Interviewer: What surface does this minibinder cover?

Designer: A patch made mostly of loops on a glutathione peroxidase from fabid plants, where exposed aromatic rings lie among polar side chains. All complexes here are models, so structures and binding outcomes alike are predicted rather than measured.

Interviewer: The target sequence is: MTTKDPKSVYDFVVKDAKGDDVDLSFYKGKVLLIVNVASQCGLTNSNYTELNQLYDKYKDQGLEILAFPCNQFGKQEPESNDKIVDFVCSRFKSEFPIFDKIEVNGDNSAPLYKFLKLGKWGIFGDDIQWNFSKFVVDKNGQVVGRYYPTTSPLSLERDIHQLLGIS

The 82-residue starting binder is: GYRMTIDEIVDRTESIKARMNEPGLTSSDLRDLMERVRRLMFNTEEAAEDETLIDDYKMFLRMLYRPLERALAALERMLRQQ

This is the structural model for those sequences.
């Protein structure tokens, strides 16, 4: 461990869609599904539909979904935060939080994403590959899974159910 | 298989990553892994040319190429240290 190297997602503060600080320690004790999202991607409809199904089923049992808009992949998230939130809420009726638009790759990537990418995959290229890449975080703030965009949200249900401690 | 599917490419990428993190790789293991990475790089490029895939999946496949190049470079370094 170097200086005050982050040890969990709880060491980070992010911006919500309004630009206000959100300390991720607020989510202590929850299982987190962290997803970089885009409104104009071929994967948008299926991912939001399934994320909503997971959230509806597990939100009261300790699942939280943290969605971070990102415009780095095909420029498929060009709108302002308020328009993104309006679109997601009106089109998909999503209730999980949508955060401030961020970068996930490159020198200006969000500190949270620099941490998420450092997991046990550090000897390979760590970059996020496309929209709807997914990280699963356990109840102690530790990254326990990283998934490509090809992994559907519902395919993660068994792992999430187990992490929640539901028999 | 005439053209590797996205699911096969993802599975093989993860298998190579897992094997590279295991201790005790011999020179023979490293040479085998290098060949598997080279073949997967070819299959990934070929799969990205499939006109039946939506553009988002084609771009995802192109983004996988860089990690495979890094894996190959790492394996070459490990072999030299044998």
């Amino acid at each position: 461990m170097t200086t005050k190297d982050p040890k969990s997602v709880y060491d980070f503060v992010v911006k919500d869609a309004k630009g206000d600080d959100v300390d991720l320690s607020f989510y202590k004790g929850k299982v987190l599904l962290i997803v970089n999202v885009a409104s104009q991607c071929g994967l948008t409809n299926s991912n939001y539909t399934e994320l909503n199904q997971l959230y509806d089923k597990y939100k009261d049992q300790g699942l939280e979904i943290l969605a971070f808009p990102c415009n780095q992949f095909g420029k498929q998230e060009p709108e302002s935060n308020d328009k993104i939130v309006d679109f997601v809420c009106s089109r998909f009726k999503s209730e999980f939080p949508i955060f401030d638009k961020i970068e996930v790759n490159g020198d200006n990537s969000a500190p949270l994403y620099k941490f998420l990418k450092l997991g046990k995959w550090g000897i390979f290229g760590d970059d996020i590959q496309w929209n709807f890449s997914k990280f699963v975080v356990d109840k102690n703030g530790q990254v326990v899974g990283r998934y490509y965009p090809t992994t559907s949200p519902l395919s993660l249900e068994r792992d999430i159910h187990q992490l929640l401690g539901i028999s | 298989g005439y053209r590797m599917t996205i699911d096969e490419i993802v599975d093989r990428t993860e298998s190579i990553k897992a094997r590279m993190n295991e201790p005790g790789l011999t020179s023979s293991d490293l040479r085998d892994l290098m060949e598997r990475v080279r073949r997967l790089m070819f299959n990934t490029e070929e799969a990205a040319e499939d006109e039946t895939l939506i553009d988002d999946y084609k771009m995802f496949l192109r983004m996988l190429y860089r990690p495979l190049e890094r894996a190959l470079a790492a394996l070459e370094r490990m072999l030299r240290q044998q």

How do they meet?

Designer: On the binder's third helix, Asp56 hydrogen-bonds to the target's Gln76, Trp130 and Gly42 backbone, while Phe60 rests against target Gln129, Trp130, Tyr148, Pro149 and Thr150. The first helix reaches target Phe124 and Tyr148. Throughout, edited residues are the binder's, and their partners are the target's.

Interviewer: What happens with lysine in place of Asp56 and tyrosine in place of Arg70, which touches Gly125?

Designer: Predicted affinity decreases sharply, and no reliable pose emerges. Lysine cannot accept aspartate's hydrogen bonds, which may contribute. The start remains the running best.

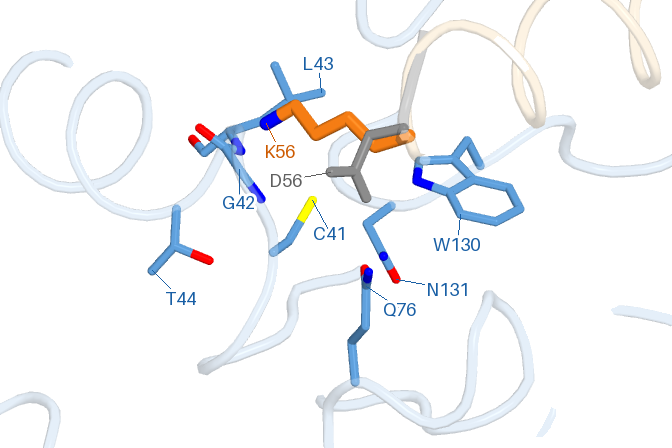
Lysine in place of Asp56, overlaid on the earlier pose near target Gln76 and Trp130, with the old side chain gray, the new orange and the target blue. Here and below, any dashes link polar atoms that lie close in one sampled model; the discussion ignores those that don't recur across predictions.

Interviewer: And asparagine in place of Met63, which touches Gln129, with lysine in place of Arg66, which has no steady partner?

Designer: Predicted affinity increases, making this the running best. Asn63 adds a hydrogen bond to Gln129's backbone, a plausible reason, while Lys66 stays unengaged.

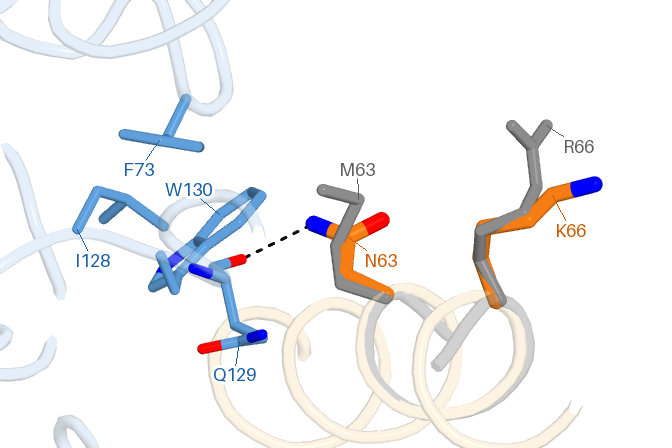
Asparagine in place of Met63 and lysine in place of Arg66, with target Gln129 and Trp130.

Interviewer: What about arginine in place of Asn21, beside Ile123, and serine in place of Pro67, now against Asp126?

Designer: Both carry forward, as predicted affinity increases. Arg21 extends to Lys120 and Trp121, and Ser67 hydrogen-bonds to Gln129. Removing proline may also steady the third helix.

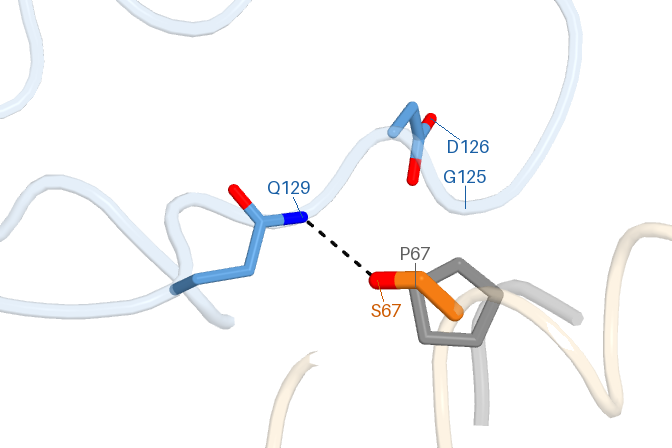
Serine in place of Pro67, with target Gly125, Asp126 and Gln129.

Interviewer: Lys17 touches Phe124 and bonds to Trp121's backbone, while Arg70 now forms salt bridges with Asp126 and Asp127. Suppose we put tyrosine in place of Lys17 and alanine in place of Arg70?

Designer: Predicted affinity holds level, so neither stays. Tyr17 meets Asp126, and Ala70 only grazes Phe124. Those salt bridges may be dispensable, or tyrosine may compensate.

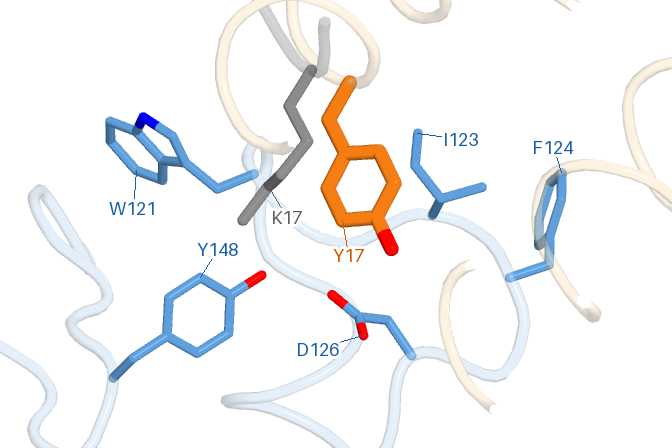
Tyrosine in place of Lys17, with target Trp121, Phe124 and Asp126.

Interviewer: Take serine in place of the hydrogen-bonding Asp56, glutamine in place of Met59, phenylalanine in place of Leu64 and valine in place of Ala71. The latter three touch Trp130, Tyr148 and Phe124, respectively.

Designer: This mutant's predicted affinity decreases. Ser56 bonds to Trp130 but no longer to Gly42 or Gln76, and Val71 leaves Phe124. Serine may be too short for the network, though no edit is isolated.

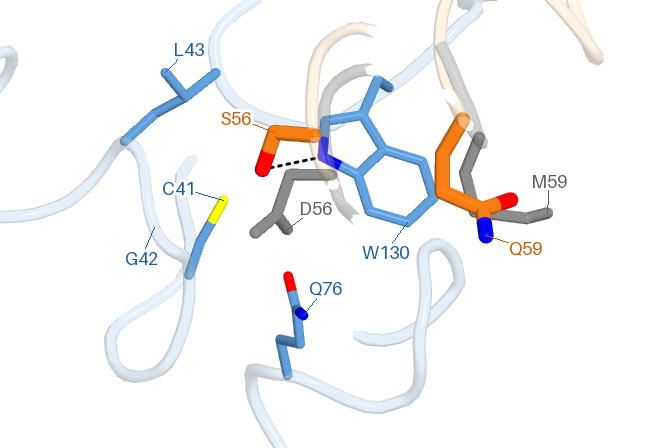
Serine in place of Asp56 and glutamine in place of Met59, with target Gly42, Gln76 and Trp130.

Interviewer: How about lysine in place of the salt-bridging Arg70 and in place of binder Glu76, which lacks a steady contact?

Designer: Predicted affinity is about unchanged, and the running best stands. Lys70 pairs with Asp127, perhaps doing much of arginine's job.

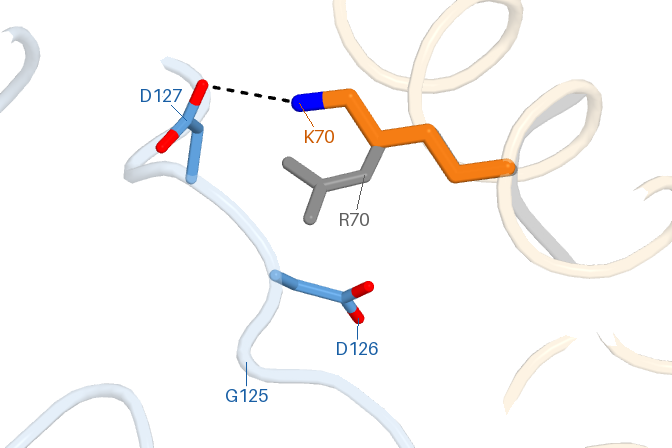
Lysine in place of Arg70, with target Asp126 and Asp127.

Interviewer: And tyrosine in place of Phe60, against Trp130 and Tyr148, with valine in place of that same Arg70?

Designer: Predicted affinity decreases steeply. Tyr60 keeps the ring's partners, but Val70 forms no salt bridges, and binder Thr13 and Leu64 lose Tyr148. These contacts don't fully explain so large a drop.

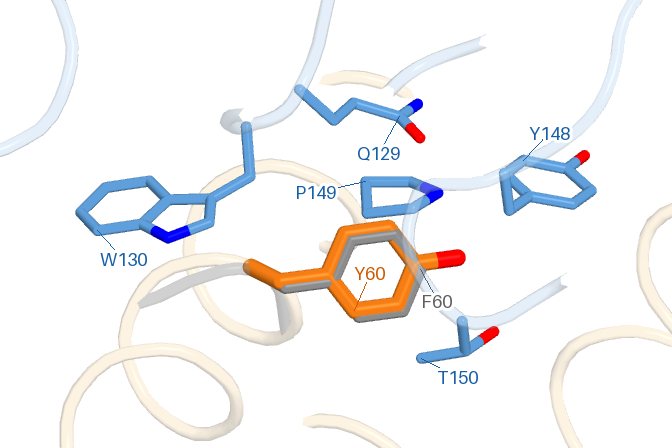
Tyrosine in place of Phe60, with target Trp130, Tyr148 and Pro149.

Interviewer: Consider glutamate in place of Arg21, valine in place of both Ile54 and Asp56, and methionine in place of Ala71. Their partners include Trp121, Gly42, Trp130 and Phe124, respectively.

Designer: There is a large decrease in predicted affinity, with no dependable placement of the binder. Valine's side chain cannot supply Asp56's hydrogen bonds, one possible cause among several.

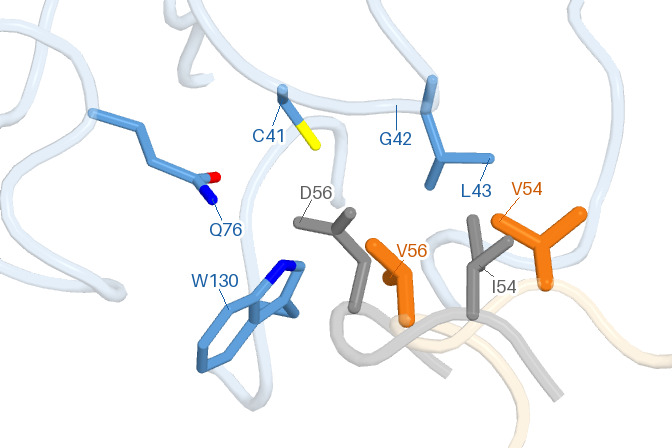
Valine in place of Asp56 and Ile54, with target Gly42, Gln76 and Trp130.

Interviewer: What of glutamine in place of Glu14, now just brushing Tyr148, and serine in place of Ala71, against Phe124?

Designer: Predicted affinity hardly moves, so neither is kept. Gln14 settles against Tyr148, while Ser71 leaves Phe124 and binder Ser67 loses its hydrogen bond. Gains and losses may cancel.

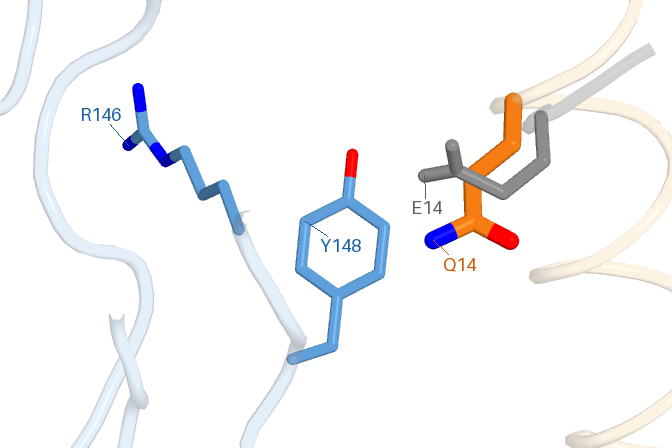
Glutamine in place of Glu14, with target Arg146 and Tyr148.

Interviewer: Next is phenylalanine in place of Met20, beside Phe124, with leucine in place of Phe60 and alanine in place of Leu64, both against Tyr148, plus tyrosine in place of the salt-bridging Arg70.

Designer: Predicted affinity decreases. New contacts gather around target Ile123, but Leu60 retains only Pro149, and Ala64 loses Tyr148. The smaller side chains probably leave the center underfilled.

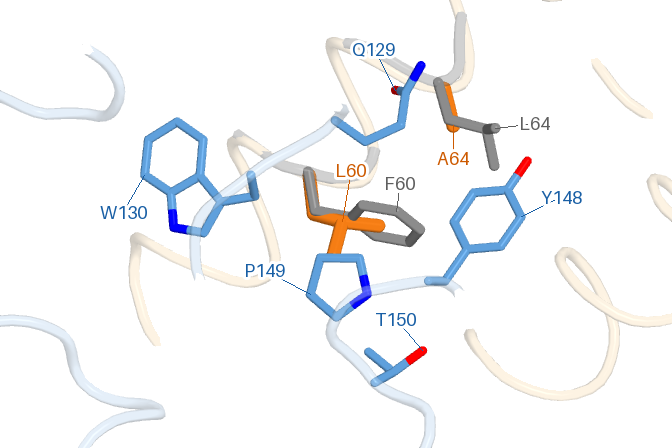
Leucine in place of Phe60 and alanine in place of Leu64, with target Gln129, Tyr148 and Pro149.

Interviewer: And glutamate in place of Val10 with tyrosine in place of Phe60, both touching Tyr148?

Designer: Predicted affinity stays similar, as does the ring's set of partners, and neither edit is adopted. Glu10 adds a hydrogen bond to Thr150. Either tyrosine is tolerable, or that bond offsets its cost.

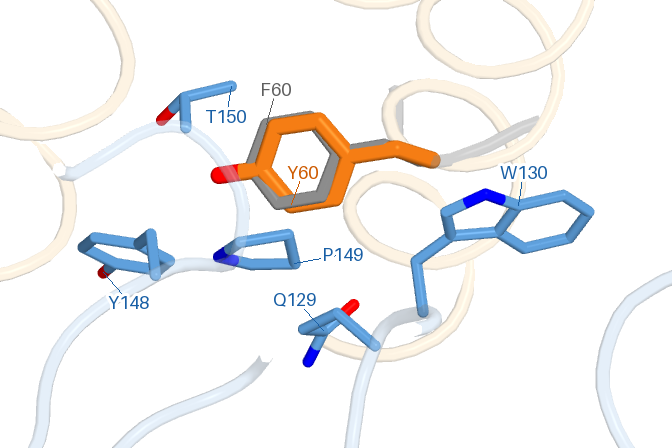
Tyrosine in place of Phe60, with target Gln129, Tyr148 and Thr150.

Interviewer: What about valine in place of Thr13, against Tyr148, and serine in place of Ala71, against Phe124?

Designer: With no clear change in predicted affinity, the running best remains. Valine resembles threonine in shape, which may be why it keeps Tyr148. Ser71 merely skims Asp126.

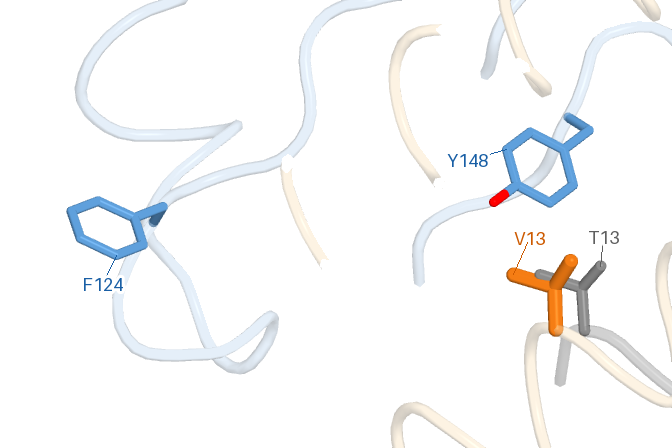
Valine in place of Thr13, with target Phe124 and Tyr148.

Interviewer: Take alanine in place of Ser27 and phenylalanine in place of Asp55, neither with a steady partner. Add isoleucine in place of Tyr57, which touches Leu43 and Thr150, and arginine in place of Ala71, beside Phe124.

Designer: Predicted affinity increases, and all four join the running best. Phe55 lies against Trp130, Ile57 keeps Leu43, and Arg71 retains Phe124 while forming a salt bridge with Asp126. Ala27, on the second helix, stays unengaged. The added ring and charge pair are likely contributors, though neither is isolated.

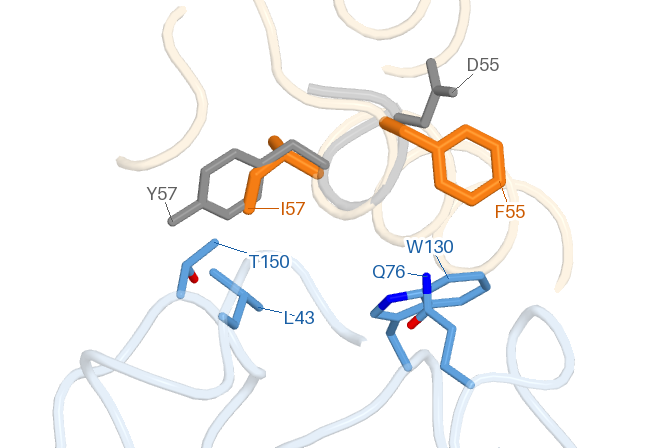
Isoleucine in place of Tyr57 and phenylalanine in place of Asp55, with target Leu43, Trp130 and Thr150.

Interviewer: How does valine in place of Ile57, against Leu43, fare with histidine in place of Phe60, which spans Gln129, Tyr148, Pro149 and Thr150?

Designer: Here predicted affinity decreases. Val57 trades Leu43 for Thr150, which His60 loses. Smaller side chains may fill this surface less well.

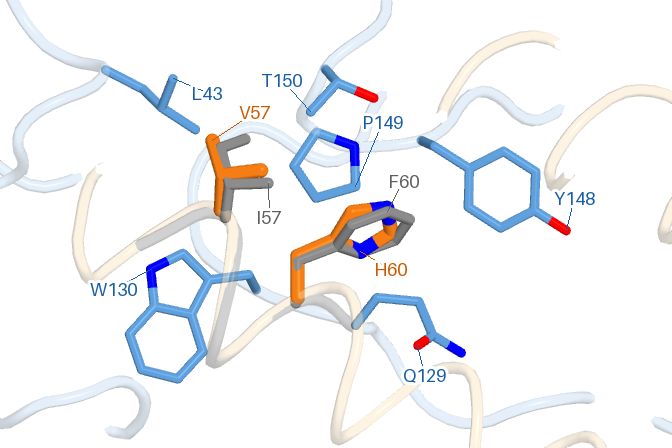
Histidine in place of Phe60 and valine in place of Ile57, with target Leu43, Tyr148 and Thr150.

Interviewer: And proline in place of Ile6, lightly touching Thr150, with phenylalanine in place of Leu64, against Gln129 and Tyr148?

Designer: Predicted affinity decreases, which the unchanged contacts don't explain. Proline may disturb the first helix, or phenylalanine may fit awkwardly.

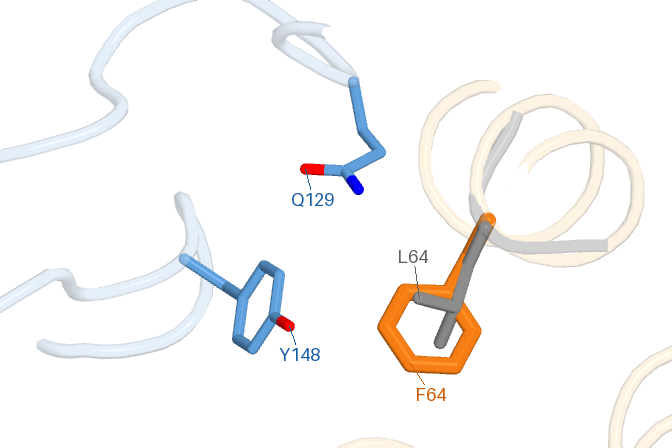
Phenylalanine in place of Leu64, with target Gln129 and Tyr148.

Interviewer: What about alanine in place of both Val10, against Tyr148, and Met59, against Trp130?

Designer: Predicted affinity is essentially steady, and the edits are left behind. Both alanines keep those partners, suggesting that bulk matters little here.

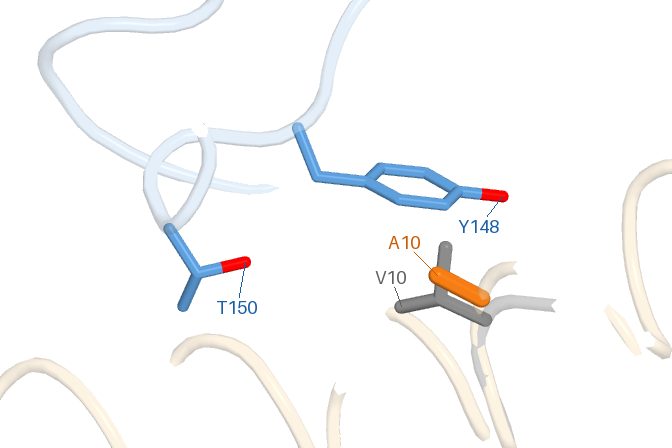
Alanine in place of Val10, with target Tyr148 and Thr150.

Interviewer: Consider tyrosine in place of Arg21, alanine in place of Phe55, leucine in place of Ile57 and phenylalanine in place of Leu64. Their partners include Trp121, Trp130, Leu43 and Tyr148, respectively.

Designer: Predicted affinity decreases for this mutant. Tyr21 adds Ile123 and Phe124, but Ala55 loses Trp130 and Leu57 loses Leu43, possibly outweighing that gain.

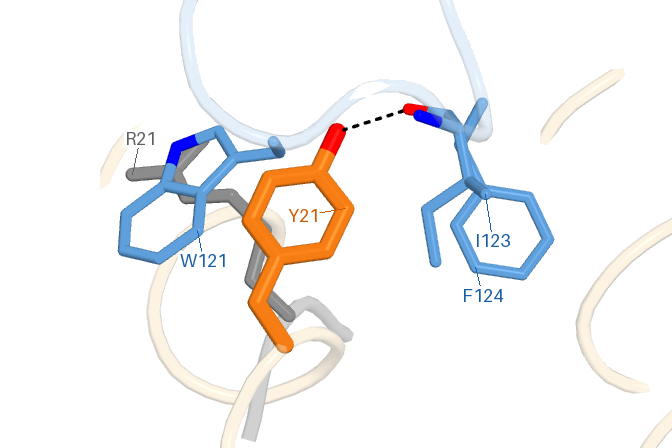
Tyrosine in place of Arg21, with target Trp121, Ile123 and Phe124.

Interviewer: Which design is best overall?

Designer: The one carrying Arg21, Ala27, Phe55, Ile57, Asn63, Lys66, Ser67 and Arg71, with predicted affinity far above the start's. Its sequence is: GYRMTIDEIVDRTESIKARMREPGLTASDLRDLMERVRRLMFNTEEAAEDETLIFDIKMFLRNLYKSLERRLAALERMLRQQ

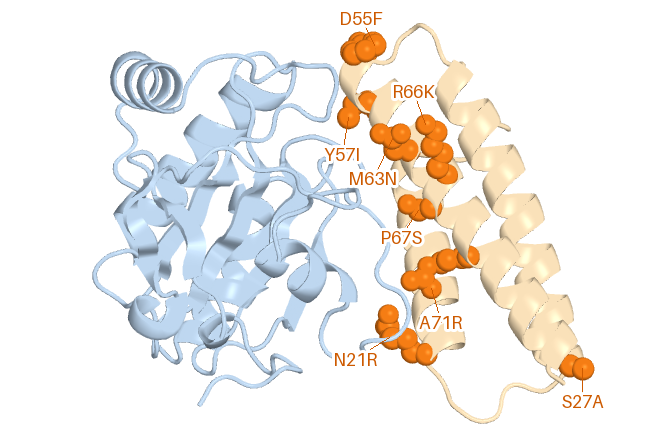
The whole final complex, with the target pale blue, the binder pale orange and side chains that differ from the start as orange spheres.

Interviewer: What does this target want from a binder?

Designer: The predictions favor an interface carried by the third helix: aspartate at 56 to bond with target Gly42, Gln76 and Trp130, and phenylalanine at 60 against the Tyr148 loop. Around these, they favor an aromatic ring at 55 for Trp130, isoleucine at 57 for Leu43, leucine at 64 for Tyr148, and small polar side chains at 63 and 67 for Gln129. Arginine suits 71, beside Asp126, and 21, beside Trp121. Binder positions 10, 13, 14 and 59 look more forgiving.

Because the edits come in groups, each preference is an inference. Still, the predictions argue against replacing Asp56, shrinking Phe60, losing the contact with target Leu43, or putting phenylalanine at 64.